The starting design is a 122-residue nanobody that sits against a largely helical face of cephalosporin hydroxylase from Polynucleobacter. All structures and binding outcomes here come from computation, not measurement.

Target sequence: MIEIGIFNGGSLKMWKDYFGSMATIVGVDINPGCKKYEEPGIEVVIGDQADPKFLQELSKQYPKFAVVIDDGGHRMEQQITTLEGLYAPLRDDGVYLCEDTHTSYMPAFGGGHLKTGTFIEYSKKLIDQLNAFHVEESPSLSKNYFTQATDSIHFYDSVVVIEKKSRIQPNQVVYGNQADFTYVAPSLSGKSP

Starting design: QVQLQESGGGLVQAGDSLRLSCTTSGSSVILLVMGWFRQAPGEEREFGASISILDRPYYADSVKGRFTISRDNAKNTVYLQMNSLKAEDTAVYYCAAATPVSMEDEDYFDYWGQGTQVTVSS

Numbering runs sequentially along each chain, not by an antibody scheme. In CDR1, Ile30 and Leu31 rest on target Tyr145. In CDR2, Leu54 lies against target Glu84, Tyr87 and Phe146, while Ser52 and Asp55 hydrogen-bond to target Glu84 and Asn144 respectively. CDR3 lies along the target helix carrying Pro52, Lys53 and Gln56.

Each design is compared with the parent, the best design so far.

## Design 1: Tyr58Asn

Does Tyr58Asn undermine what the parent does well?

Prediction: No, it keeps pace. In CDR2, the tyrosine only grazes target Glu84, and asparagine finds no lasting partner. The ring seems to contribute little, and the parent stays.

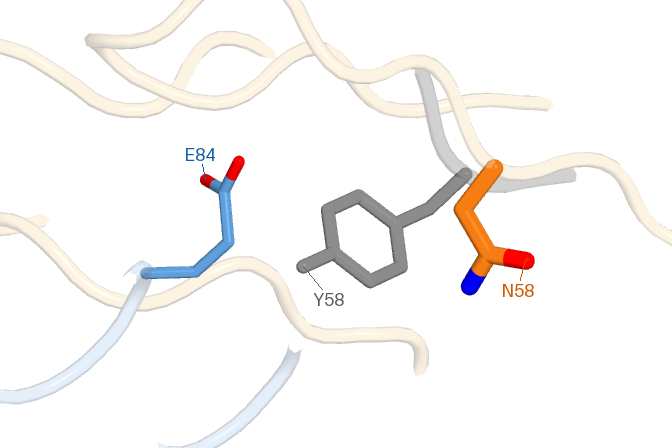
Tyr58Asn beside target Glu84, with the old side chain gray, the new one orange and target residues blue. The close-ups each come from a single predicted structure, whose polar contacts are dashed; the text goes by what most predictions agree on, which may be fewer bonds.

## Design 2: Leu54Phe

Is it true that the Leu54Phe variant binds more poorly than the parent?

Prediction: Yes, it does. Leucine fits against target Glu84, Tyr87 and Phe146. With phenylalanine, no reliable pose emerges, so its contacts are unknown. The larger ring may not fit this site, and leucine stays.

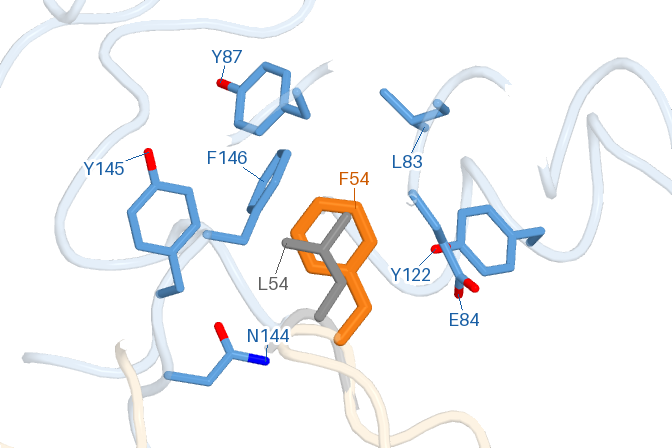
Leu54Phe with target Glu84, Tyr87, Phe146 and their neighbors.

## Design 3: Val101Pro

Is Val101Pro a favorable change for binding?

Prediction: Yes, favorable. At this CDR3 position, valine touches only target Gln56, whereas proline also reaches Leu55 and Gly85. Its ring probably fits well between the two helices and may stiffen the loop. This design becomes the parent.

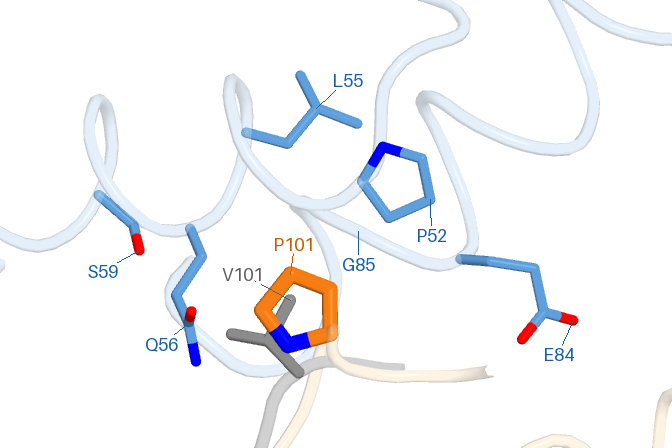
Val101Pro near target Leu55, Gln56 and Gly85.

## Design 4: Pro57Thr

Is the Pro57Thr variant worth pursuing?

Prediction: Not for binding, which is about unchanged. Neither residue keeps contact with the target from this CDR2 position, so the parent retains proline.

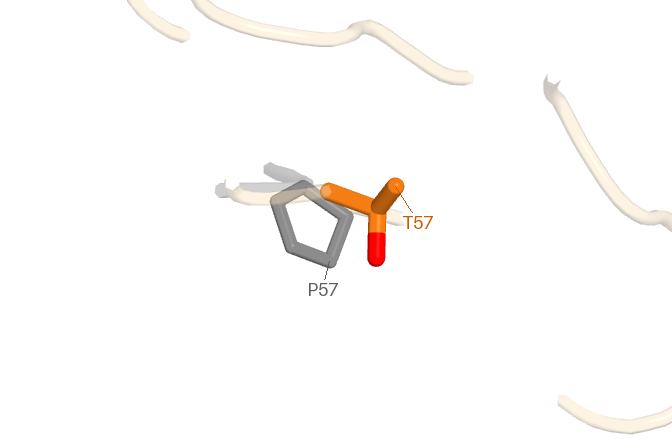
Pro57Thr, with no target residue close enough to draw.

## Design 5: Tyr58Arg

Does Tyr58Arg weaken the parent's hold on the target?

Prediction: No, it keeps pace. Arginine trades tyrosine's glancing contact with target Glu84 for a salt bridge to target Glu77. Such a pair may gain little over contact with water. The change is not kept.

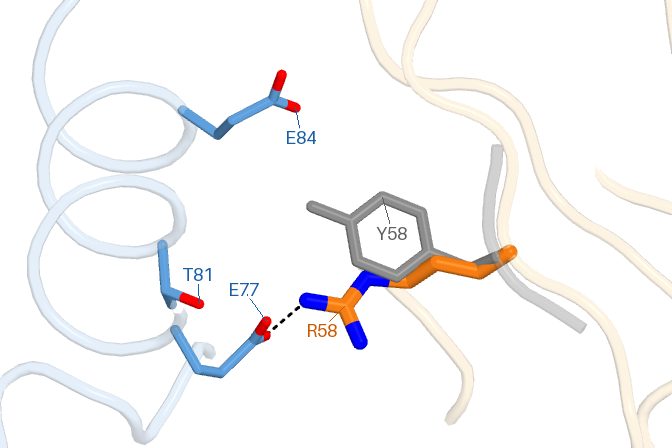
Tyr58Arg near target Glu77, Thr81 and Glu84.

## Design 6: Tyr108Leu

Would the Tyr108Leu variant bind more poorly than the parent?

Prediction: No, it binds more strongly. In CDR3, tyrosine lies against target Lys53 and Gln56, while leucine lies against Pro52 and Lys53. A compact nonpolar group plausibly suits the proline ring and the lysine's hydrocarbon stem. Leu108 joins Pro101 in the parent.

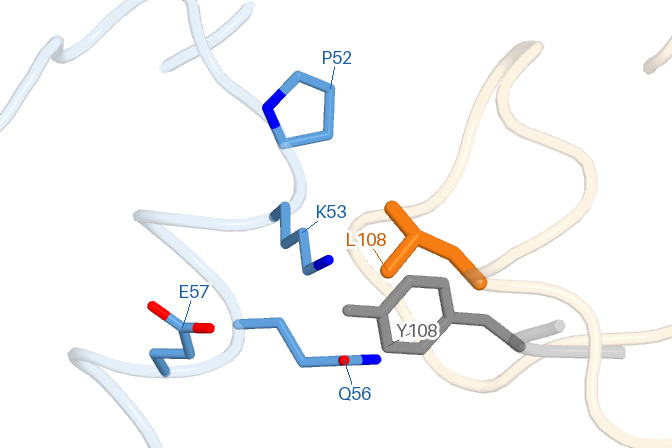
Tyr108Leu near target Pro52, Lys53 and Gln56.

## Design 7: Pro101Val/Leu108Asp

Does Pro101Val/Leu108Asp favor binding?

Prediction: No, it is unfavorable. Pro101, by now touching target Pro52, Leu55, Gln56 and Gly85, gives way to a valine that reaches only Gln56. Asp108 forms a salt bridge with target Lys53 but loses leucine's contact with Pro52.

Design 3 suggests that restoring valine costs something, but aspartate's own effect is not isolated. Neither change is kept.

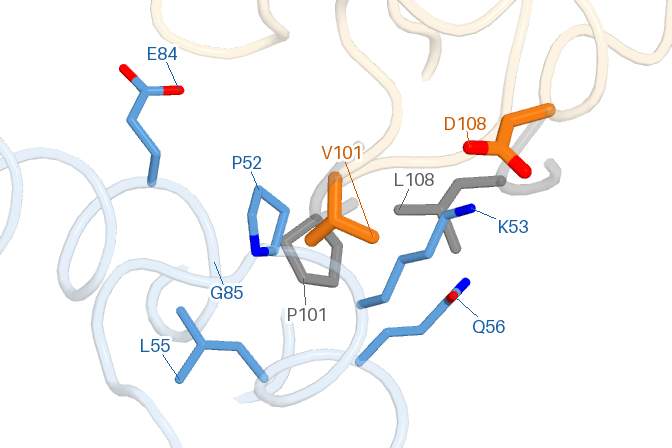
Pro101Val/Leu108Asp near target Pro52, Lys53, Leu55, Gln56 and Gly85.

## Design 8: Pro101Asn

Is the Pro101Asn variant worth pursuing for binding?

Prediction: No, it binds worse. Asparagine still touches target Gln56 and Gly85 and hydrogen-bonds to Ser59, but gives up Pro52 and Leu55. Binder Leu108 also leaves target Pro52. The new bond apparently cannot repay the lost nonpolar contact, so proline stays.

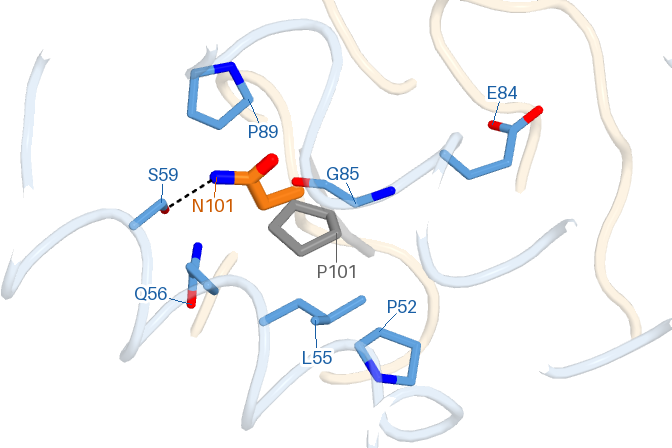
Pro101Asn near target Pro52, Leu55, Gln56, Ser59 and Gly85.

## Design 9: Ser102Gly

Does Ser102Gly undermine the parent's binding?

Prediction: No, it builds on it. Neither residue holds a contact with the target, so contacts do not explain the gain. Glycine may let CDR3 bend more easily after Pro101. Gly102 is carried forward.

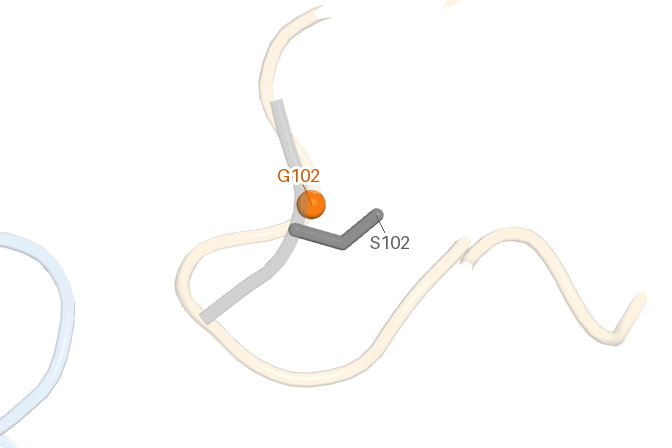
Ser102Gly, with no target residue near enough to show.

## Design 10: Pro100Thr

Is it true that the Pro100Thr variant binds more poorly than the parent?

Prediction: Yes, far more poorly. Proline only brushes target Gln56, Glu84 and Ala88, while threonine presses against Gln56 and hydrogen-bonds to it.

Binder Ile53 gains contact with target Ala88, but CDR3 loses elsewhere: Thr99 drops its hydrogen bond to target Gln56, Met103 leaves target Thr81, and Leu108 leaves target Pro52. In this parent, proline may hold the loop in place, and it stays.

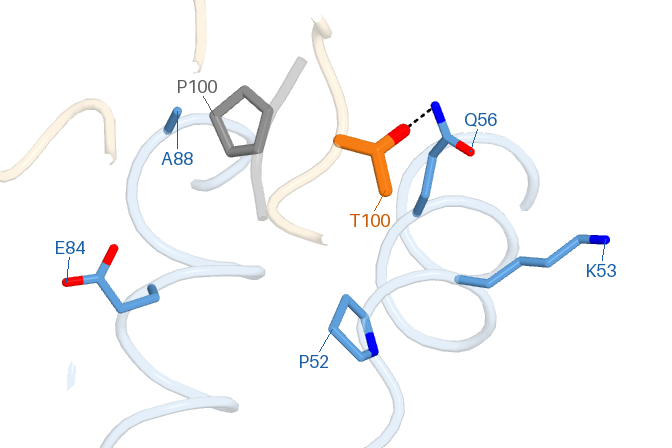
Pro100Thr near target Gln56, Glu84 and Ala88.

## Design 11: Pro101Phe

Is Pro101Phe a favorable change?

Prediction: It is neutral. Proline now rests on target Pro52, Glu84 and Gly85, and phenylalanine adds Leu55 and Thr81. Binder Arg56, Pro100 and Asp107 also pick up contacts, but Thr99 loses target Gln56 and Met103 loses target Thr81. Gains and losses seem to cancel, and the parent stays.

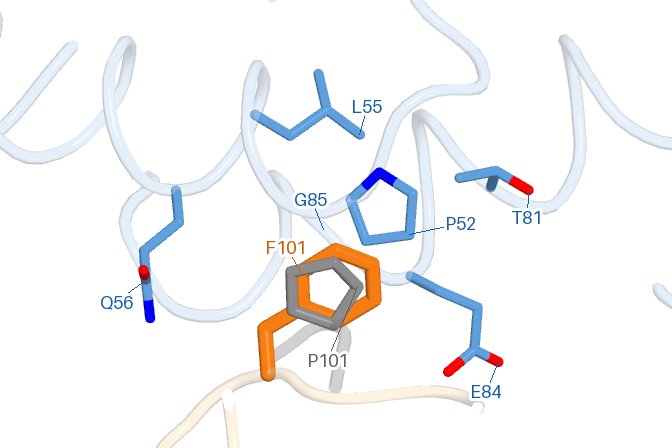
Pro101Phe among target Pro52, Leu55, Thr81, Glu84 and Gly85.

## Design 12: Pro101His

Is the Pro101His variant worth taking further?

Prediction: No, it binds worse. Histidine touches target Leu55, Gln56 and Gly85 and hydrogen-bonds to Ser59 and the Gly85 backbone, but lacks proline's contacts with Pro52 and Glu84. Binder Arg56 and Pro100 gain contacts too, to no avail. As with asparagine, a polar side chain seems ill suited here, so proline remains.

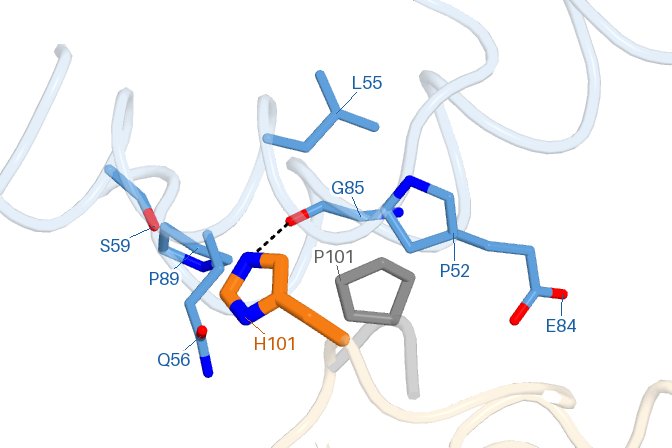
Pro101His near target Pro52, Leu55, Gln56, Ser59 and Gly85.

## Design 13: Val29Ile/Tyr58Leu

Does Val29Ile/Tyr58Leu undermine what the parent does well?

Prediction: No, it builds on it. Position 29 in CDR1 makes no lasting target contact with either residue, and Leu58 gives up tyrosine's faint touch on target Ile80 and Glu84. Contacts do not account for the gain, and neither change can be credited alone. Both enter the parent.

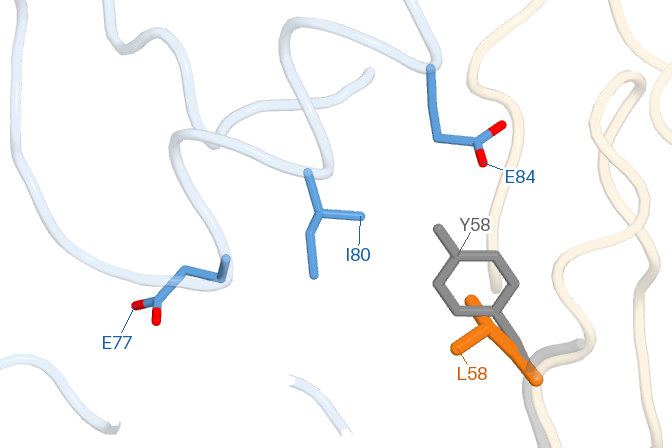
The Tyr58Leu change near target Glu77, Ile80 and Glu84.

## Design 14: Pro100Thr

With Ile29 and Leu58 in place, does the Pro100Thr variant bind more poorly than the parent?

Prediction: No, binding is comparable. Proline's light contacts with target Gln56, Glu84, Gly85 and Ala88 give way to threonine lying against Pro52 and Gln56, hydrogen-bonded to the latter.

Binder Arg56 gains a salt bridge to target Glu84, and binder Arg71 a backbone hydrogen bond to target Ser142. Meanwhile binder Ile30, Ile53 and Asp55 lose contacts with target Gln148, Tyr145 and Asn144 respectively. The contrast with Design 10 suggests that this change's cost depends on the rest of the binder. Proline stays.

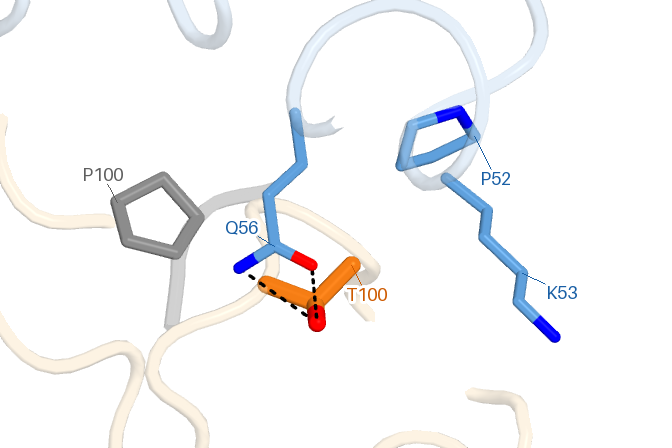
Pro100Thr near target Pro52, Lys53 and Gln56, with the old binder laid onto the new pose.

## Design 15: Asp105Asn

Does Asp105Asn favor binding?

Prediction: It neither helps nor harms. In CDR3, aspartate has no steady partner, and asparagine just skims target Lys53. Binder Arg56 gains contact with target Glu84. The charge at 105 seems to matter little, and the parent stays.

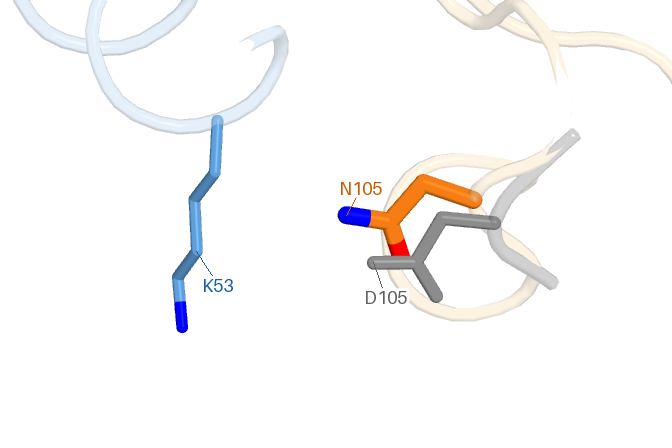
Asp105Asn beside target Lys53.

## What the target wants

The best design overall is Design 13, carrying Val29Ile/Tyr58Leu/Val101Pro/Ser102Gly/Tyr108Leu. Its interface is modelled with confidence, and it is predicted to bind far better than the start.

Final design: QVQLQESGGGLVQAGDSLRLSCTTSGSSIILLVMGWFRQAPGEEREFGASISILDRPLYADSVKGRFTISRDNAKNTVYLQMNSLKAEDTAVYYCAAATPPGMEDEDLFDYWGQGTQVTVSS

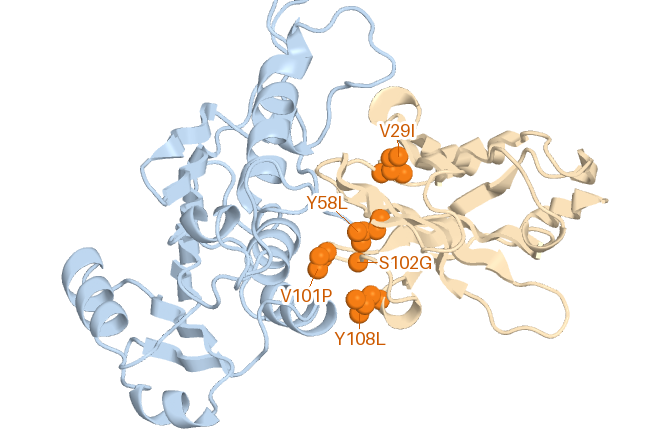
The final complex, with the target pale blue, the binder pale orange and side chains that differ from the start as orange spheres.

The predictions favor nonpolar cover around target Pro52, supplied by binder Pro101, Met103 and Leu108. Position 101 does best with a nonpolar ring that also reaches target Glu84 and Gly85, proline or about equally phenylalanine. Leucine is preferred to tyrosine at 108. Gly102 and the Ile29/Leu58 pair help without steady target contact.

The rest of the modelled interface rests on binder Ile30, Leu31 and Ile53 against target Tyr145, Leu54 against target Glu84 and Phe146, and Arg56 against target Ile80 and Tyr122. Binder Ser52, Asp55, Asn73 and Thr99 hydrogen-bond to target Glu84, Asn144, the Lys143 backbone and Gln56 respectively. Of these binder positions, only 54 is tested.

The predictions argue against phenylalanine at 54 and against valine, asparagine or histidine at 101. Threonine at 100 is neutral at best and can be very costly. Above all, they discourage trading nonpolar contact around target Pro52 for a new hydrogen bond or salt bridge.